# Design review: a minibinder against the Sigma D regulator

The target is the Sigma D regulator of Gammaproteobacteria. Its binding site is a helical surface where hydrophobic and aromatic side chains lie among aspartates and glutamates.

Target sequence: MFTGSTKTKQGWHLVDEMVKRWMQQRIELTHDFETLVSPKFEGDQSKYLADALSAFNQTLVDYVSAGHFEIYNELINEAREYNDGSLSNGIDLCKSIEHSTDLALAFNDKYAASAELVLERLPRDITELGNMLNRRFELEDQLIQAAHSCHRAKVA

Starting minibinder, 63 residues: MFLRILTPKWRRLLRHFFYKAIGDPKVLDRFFSLAEEEYKDDPEKLEEIREIYEEVKREVEAQ

Predicted complex (target, then binder):
């Protein structure tokens, strides 16, 4: 009755498609971030900056919510089935990701369309958020690699 | 897992997820399956998560 790895092959296909869609969201988030830091906002910037902030906030919340409530759970489940040490200290990983989410949500509240804009702090806040996003992407890539390594080890 | 739903900001993030997922029963079923296992010893938190979902569902249905 047991068919061996049929379930694993289908599960990997679904995980791979999920990650591809999620990486498209990351590309959109990165594009919206790069628009925010564009020097073309140095002139008459009020409407264009507000639009750019609104777009970035939307893709930021889309990306972060998909990560926490859909993607990480699936990647961790896949990696745990086949990996007993490559995720390193799970407490530190969870703390780092949660901290970065808190920073993202704080930025989202501070620069929401309905909020009073604090433009003096925007360049520093953007720089800090960008550094956080790069670190978050590194952690997320570790999860993706762990899931891929477990699948490859199973097939090999 | 790191579901942090006790603060207002994390509640809004979870609500956002539910709005995006409401038309996708596979995503929702998988989320709740994982949440039920994660919080099997914390029924109050699981109930809080379900109430947030029901709020979003009612809001979508009212439209």
């Amino acid at each position: 009755m047991f068919t061996g790895s049929t379930k694993t092959k289908q599960g990997w296909h679904l995980v791979d498609e999920m990650v591809k869609r999620w990486m498209q969201q990351r590309i959109e988030l990165t594009h919206d971030f790069e628009t925010l830091v564009s020097p073309k906002f140095e002139g008459d910037q009020s409407k264009y900056l507000a639009d750019a902030l609104s777009a970035f906030n939307q893709t930021l919340v889309d990306y972060v919510s998909a990560g926490h409530f859909e993607i990480y759970n699936e990647l961790i489940n896949e990696a745990r089935e086949y990996n007993d040490g490559s995720l390193s200290n799970g407490i530190d990983l969870c703390k780092s990701i949660e901290h970065s989410t808190d920073l993202a949500l704080a930025f989202n509240d501070k620069y929401a369309a309905s909020a009073e804009l604090v433009l003096e702090r925007l360049p520093r806040d953007i720089t800090e958020l960008g550094n956080m996003l790069n670190r978050r992407f590194e952690l997320e890539d570790q999860l993706i690699q762990a899931a891929h390594s477990c699948h490859r080890a199973k097939v090999a | 897992m790191f579901l942090r739903i006790l603060t207002p900001k994390w509640r809004r993030l979870l609500r956002h997820f539910f709005y995006k997922a409401i038309g996708d029963p596979k995503v929702l079923d998988r989320f709740f399956s994982l949440a039920e296992e994660e919080y099997k010893d914390d029924p109050e938190k699981l109930e809080e998560i379900r109430e947030i979902y029901e709020e979003v569902k009612r809001e979508v249905e009212a439209q």

All structures and outcomes here come from computational predictions of the interface, not from measurement.

At the start, the binder's first helix lies across target V64, S65, F69 and L105, with polar contacts to the acidic D62, D102 and D109. Its second helix meets target E70, N73 and E74, and its N-terminal loop lies near target H68 and E98. Each mutant is made from the baseline, the best design so far, and compared with it.

## K9->R and F17->W

Both mutations are in helix 1. Binder K9 rests on target L105 and forms a salt bridge with D109, while binder F17 covers target S65 and F69.

The predicted direction for binding is upward, and this mutant becomes the baseline. R9 keeps the lysine's contacts and also packs against target A106 and D109. W17 covers the same residues as before, and binder V27 loses contact with target E70. The broader side chains may fill the surface better, but neither can be credited alone.

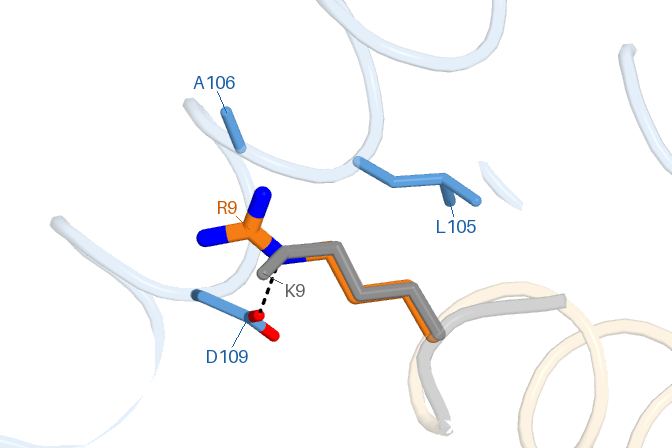
Binder K9->R beside target L105, A106 and D109, with the old side chain gray, the new one orange and target residues blue. Only one of the repeated predictions is pictured each time, with dashes for its possible hydrogen bonds; some don't hold up in repeat predictions, and the text doesn't count them.

## R4->L and W10->M

Binder R4, in the loop, forms salt bridges with target E98 and D102. Binder W10, in helix 1, lies against target H68, F69, E98 and T101 and hydrogen-bonds to D102.

Where these mutations are made, predicted affinity is preserved, and the baseline stays. L4 and M10 both settle on target F69 and give up the other contacts. Binder L3 now reaches target K95, and binder W17 reaches target E70. This new packing may offset the lost polar interactions.

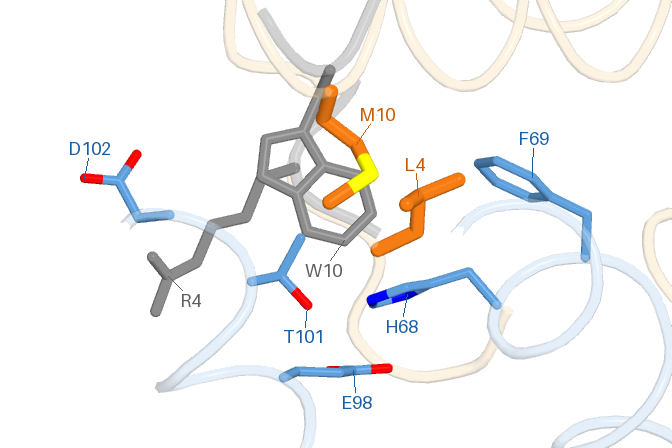
Binder W10->M and R4->L with target H68, F69, E98, T101 and D102.

## R9->E and R12->M

Both helix 1 arginines form salt bridges with target D109, and R9 also lies along target L105 and A106.

The pair is a large predicted loss for binding and is dropped. The binder can no longer be placed reliably, so its new contacts are unknown. A likely cause is that target D109 loses both positive partners and faces a repelling glutamate, although each mutation's share is unresolved.

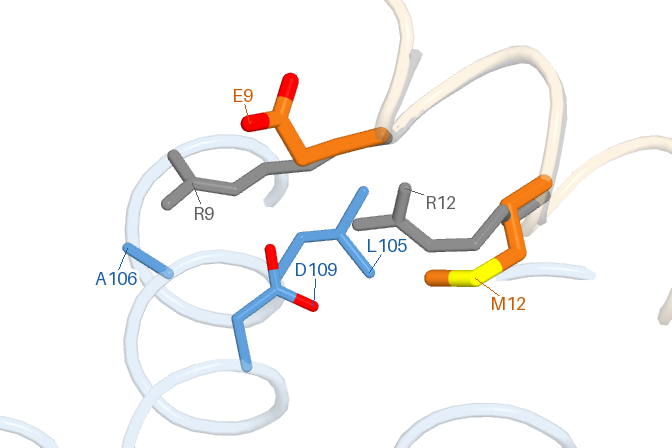
Binder R9->E and R12->M, overlaid on the baseline pose, with target L105, A106 and D109.

## W10->Y

The indole of binder W10 spans target H68, F69, E98 and T101 and donates a hydrogen bond to D102.

When you put tyrosine here, predicted affinity falls, so W10 stays. Y10 touches target H68, T101 and L105 but loses F69, E98 and the hydrogen bond, while binder W17 gains target E70. The lost bond is an incomplete explanation, since methionine also lacks it and is tolerated alongside R4->L. Perhaps the rigid phenol adapts less well, or L4 compensates in that mutant.

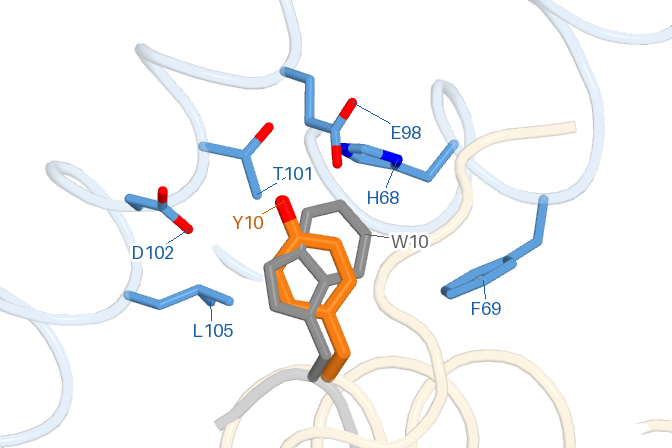
Binder W10->Y with target H68, F69, E98, T101, D102 and L105.

## M1->Y and K20->Y

Binder M1, at the tip of the loop, only grazes target N73, I76, C94 and E98. Binder K20, in helix 1, forms a salt bridge with target D62.

In this mutant, the modelled bond with the target is far weaker than in the baseline, and neither mutation is kept. Y1 hydrogen-bonds to target H68 and leans on I76, while Y20 merely brushes target E70. Losing the charge pair with D62 is a plausible cause, but an effect of Y1 cannot be excluded.

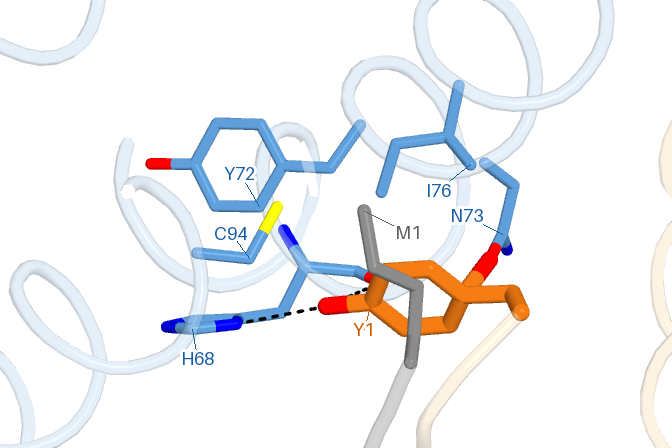
Binder M1->Y with target H68, Y72, N73, I76 and C94.

## H16->M and R30->H

Binder H16, in helix 1, sits against target V61 and D62 and hydrogen-bonds to the latter. Binder R30, in helix 2, forms a salt bridge with target E74.

With these mutations, predicted binding suffers badly, and the baseline stands. M16 retains only target V61, and H30 finds no lasting partner. The binder shifts, and its W10 comes off target F69. Removing polar anchors from both helices probably loosens the fit, though either loss could dominate.

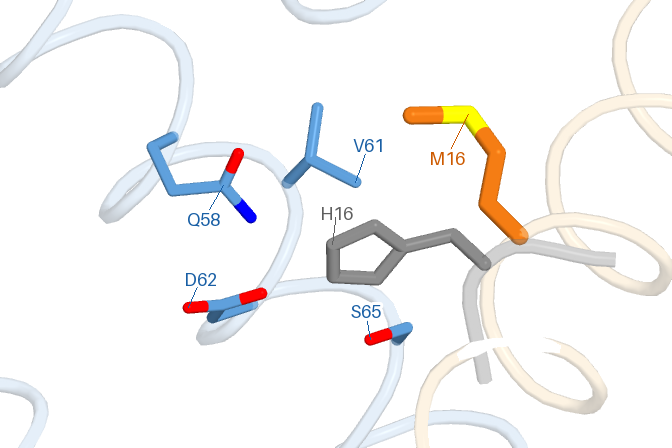
Binder H16->M with target Q58, V61, D62 and S65.

## F2->W and R4->G

In the baseline loop, F2 has no consistent contact with the target, while R4 pairs with target E98 and D102.

The computed direction for binding is flat, so the baseline is unchanged. W2 skims target H68 and N73, G4 makes no stable contact, and binder W17 picks up target E70. The R4 salt bridges again appear dispensable, possibly because charge pairs on a mobile loop gain little over contact with water.

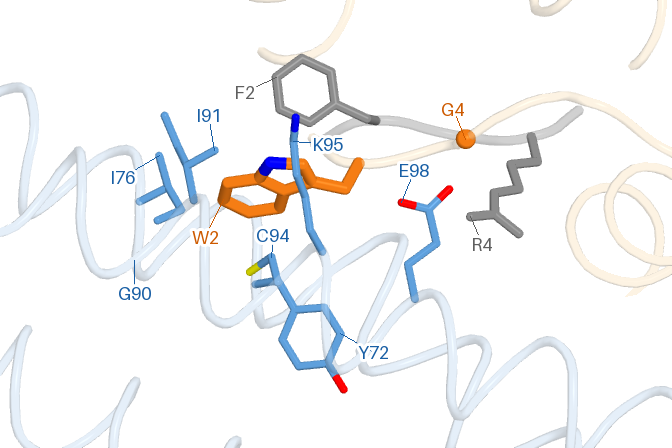
Binder F2->W and R4->G near target Y72, I76, C94, K95 and E98.

## K20->R

Binder K20 reaches from helix 1 to form its salt bridge with target D62.

Where arginine replaces it, expected affinity is preserved, and the baseline keeps lysine. R20 maintains the bridge and adds packing against D62. Either positive side chain seems to satisfy this aspartate, with no evident reward for the extra surface.

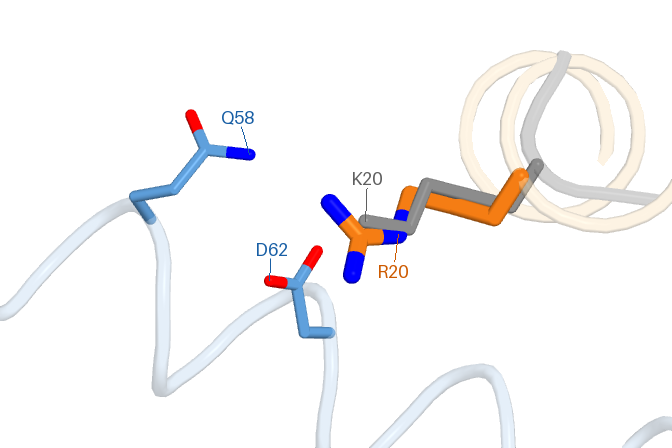
Binder K20->R with target Q58 and D62.

## L3->F

Binder L3, in the loop, rests against the ring of target F69.

L3->F is predicted to be binding-neutral and is not adopted. F3 leaves F69 and makes only glancing contact with target E98. The leucine's contact probably adds little, since the binder's helices also cover F69.

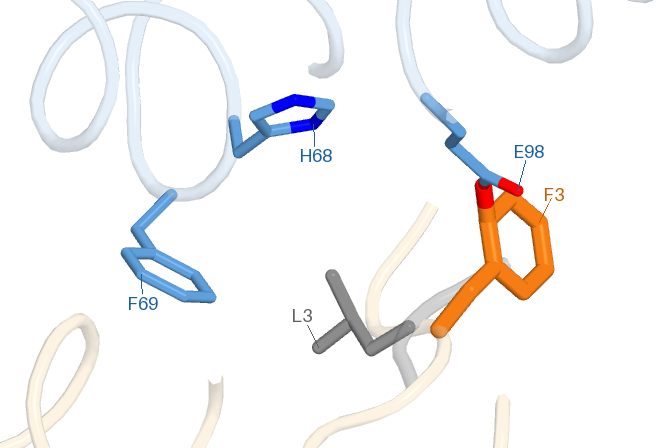
Binder L3->F with target H68, F69 and E98.

## W17->Y

Binder W17 lays its indole over target S65 and F69.

When you put tyrosine in its place, computed affinity falls, and W17 is retained. Y17 touches the same residues plus target E70, so the list of contacts does not explain the loss. The larger indole may cover this patch more fully than a single ring can.

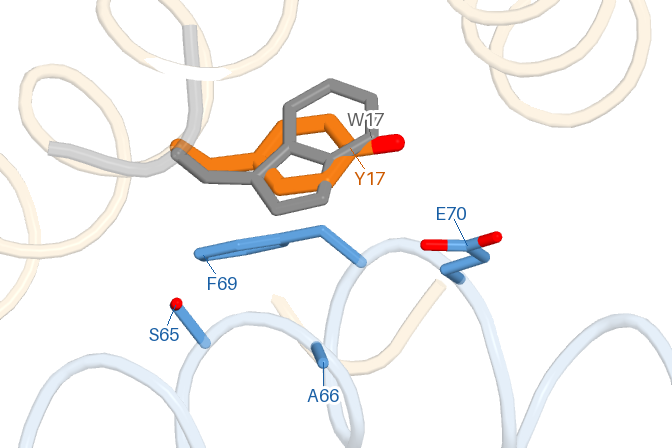
Binder W17->Y with target S65, A66, F69 and E70.

## L13->F and K20->L

Binder L13, in the middle of helix 1, nestles among target V64, S65, F69 and L105. Binder K20 pairs with target D62.

In this mutant, binding is predicted to be far weaker than in the baseline, and both mutations are discarded. No dependable arrangement of the complex emerges. A rigid phenyl ring may crowd the leucine's space, and L20 cannot form a salt bridge. Both mutants that remove the charge at position 20 fare badly, but each carries a second mutation.

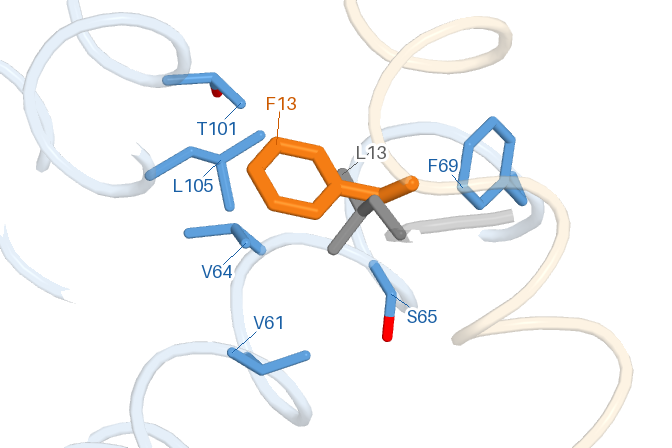
Binder L13->F, overlaid on the baseline pose, with target V61, V64, S65, F69, T101 and L105.

## H16->W

Binder H16 contacts target V61 and D62, with a hydrogen bond to the aspartate.

As for H16->W, modelled binding is unaffected, and histidine stays. W16 preserves those interactions and extends to target Q58, while binder W17 gains target E70. Both histidine and tryptophan offer a ring NH to a carboxylate, which may matter more here than size.

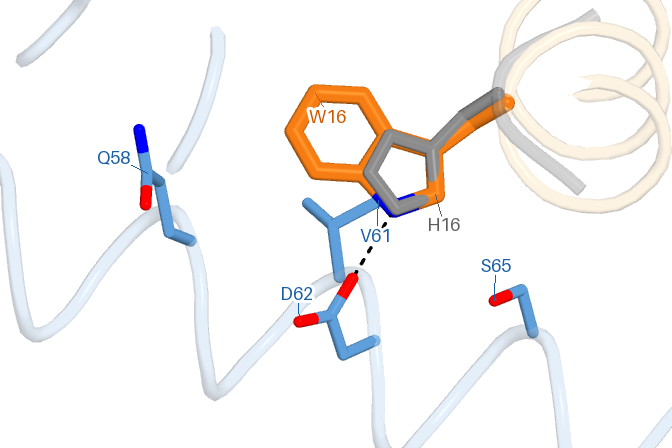
Binder H16->W with target Q58, V61, D62 and S65.

## R9->P

Binder R9, near the start of helix 1, lies along target L105, A106 and D109 and forms a salt bridge with D109.

The predicted change in binding is essentially none, and R9 remains. P9 touches only target L105. Proline is often tolerated in a helix's first turn, and binder R12 is still available to pair with D109. This suggests that the loss with R9->E and R12->M involves more than removing the R9 bridge.

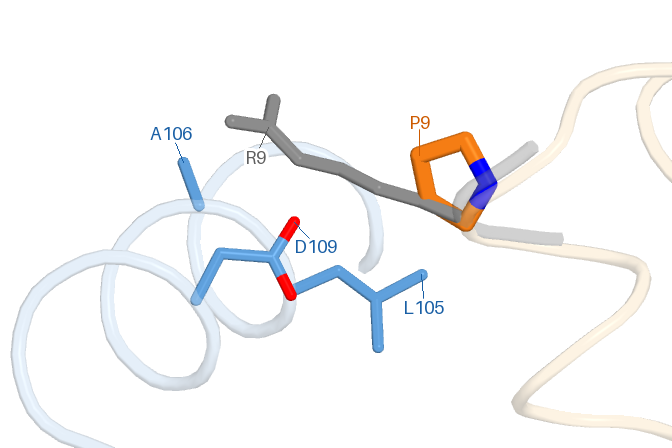
Binder R9->P with target L105, A106 and D109.

## L3->Q

This mutation puts a polar amide in the loop where binder L3 meets target F69.

Where it is made, computed affinity is preserved, and the baseline is unchanged. Q3 has no persistent contact, and binder W10 loses target F69. Binder W17 and V27 both gain contact with target E70, W17 with a hydrogen bond. These shifts may balance out, and position 3 does not appear to need a hydrophobic residue.

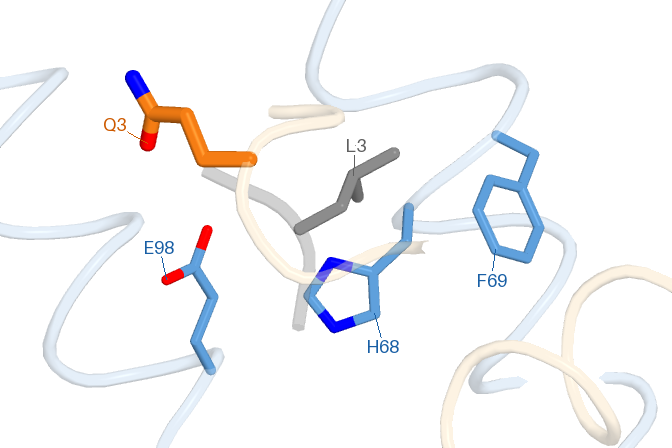
Binder L3->Q with target H68, F69 and E98.

## M1->Q and L13->M

Binder M1 lightly brushes target N73, I76, C94 and E98. Binder L13 fills the space among target V64, S65, F69 and L105.

The pair is binding-neutral in the prediction and is not carried forward. Q1 only skirts target N73, R80 and E98, while M13 keeps the leucine's partners and adds target T101. Binder W17 gains packing and a hydrogen bond with target E70, and binder W10 loses target F69. Flexible methionine probably adapts to the leucine's space.

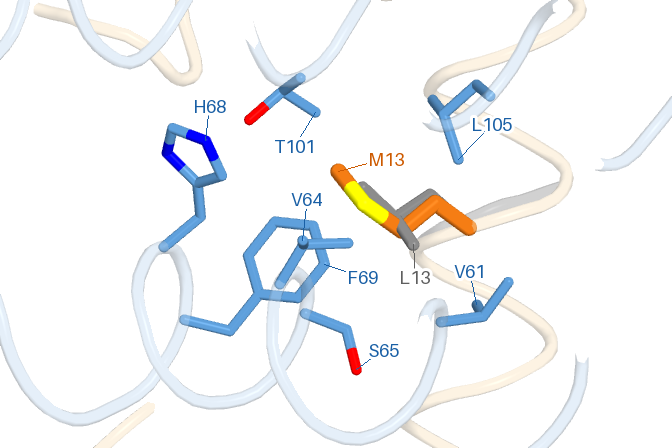
Binder L13->M, from the double mutant, with target V64, S65, F69, T101 and L105.

## L13->M

Here binder L13, which touches target V64, S65, F69 and L105, is mutated alone.

When you put methionine in by itself, predicted affinity holds, and the baseline keeps leucine. M13 again adds target T101, the same shifts at binder W10 and W17 recur, and binder V27 regains target E70. Methionine thus looks like an even exchange, and M1->Q is unlikely to be masking an effect in the double mutant.

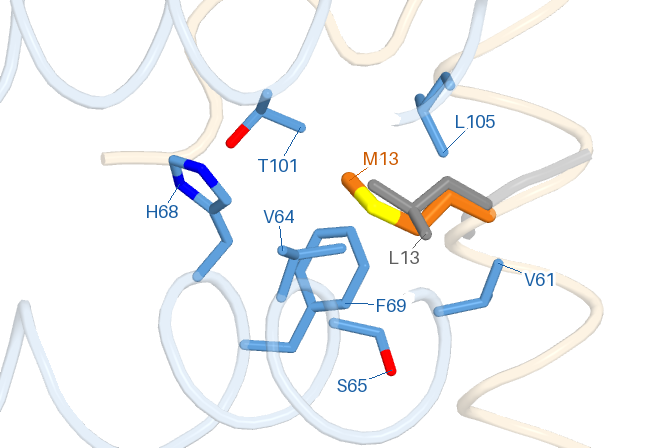
Binder L13->M with target V64, S65, F69, T101 and L105.

## L34->Y

Binder L34, in helix 2, touches only target N73, on a polar stretch of the site.

In the L34->Y mutant, the predicted bond with the target is stronger, and this design becomes the baseline. Y34 lies along target N73, E74 and N77 and hydrogen-bonds to E74. Tyrosine likely suits this patch because its ring covers more of the helix and its hydroxyl can engage a carboxylate, which leucine's side chain cannot.

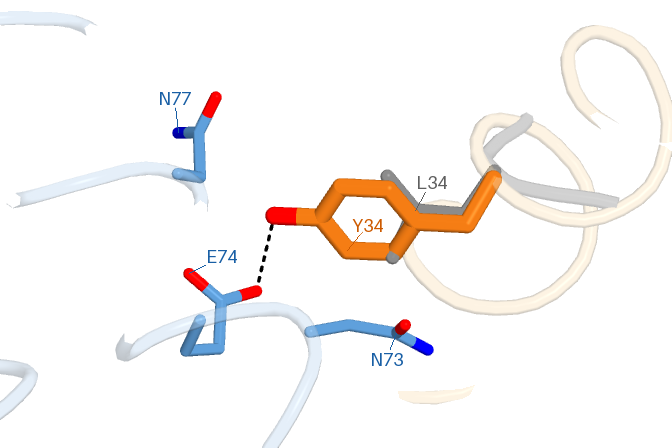
Binder L34->Y with target N73, E74 and N77.

## F2->V

In the baseline carrying Y34, binder F2 in the loop rests on target F69.

With F2->V, expected binding is unaffected, so phenylalanine stays. V2 has only faint contact with target N73 and E98, while binder L3 moves onto target F69. Neighboring loop residues seem able to stand in for one another.

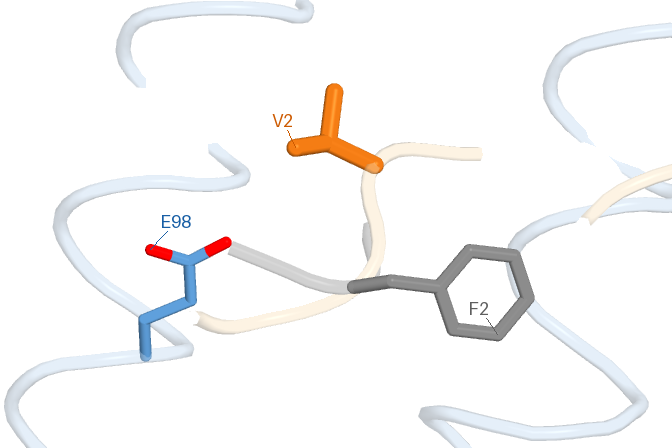
Binder F2->V near target E98, with the earlier binder overlaid on the mutant's pose.

## The design with K9->R, F17->W and L34->Y

The best design carries these three mutations. It is predicted to bind far better than the starting design, and its interface is modelled with confidence.

Final sequence: MFLRILTPRWRRLLRHWFYKAIGDPKVLDRFFSYAEEEYKDDPEKLEEIREIYEEVKREVEAQ

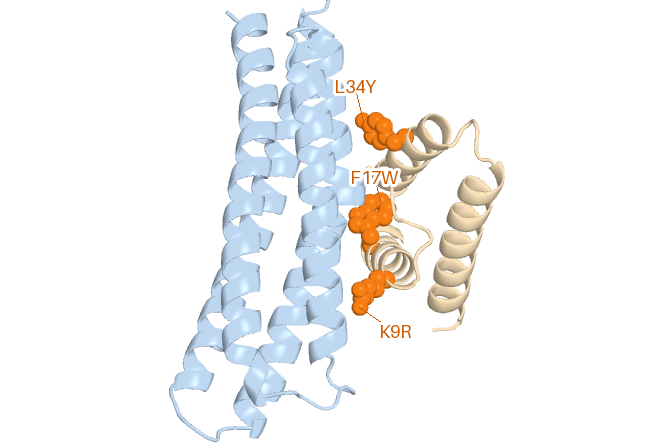
The whole final complex, with the target pale blue, the binder pale orange and side chains that differ from the start as orange spheres.

## What this target wants from a binder

The predictions favor a hydrophobic center around target F69, supplied by binder W10, L13, L14, W17 and F31. Tryptophan does better than tyrosine at positions 10 and 17, although methionine at 10 is tolerated alongside R4->L. Position 13 accepts leucine or methionine, while phenylalanine is suspect but seen only with K20->L.

Around that center, the predictions favor partners for the target's acids. Target D62 is served by lysine or arginine at binder position 20 and by a hydrogen-bonding ring, histidine or tryptophan, at 16. Target D109 pairs with binder R9 and R12, though R9 can give way to proline when R12 is present. Target E74 pairs with binder R30 and Y34, and that tyrosine is the only gain traced to a single mutation.

Binder loop positions 2 to 4 tolerate varied side chains without predicted benefit. The main things to avoid are stripping partners from the target's acidic residues and placing a negative charge opposite them. Every large predicted loss removes at least one salt bridge from a binder helix, though always in a double mutant, so the weight of each bridge remains uncertain.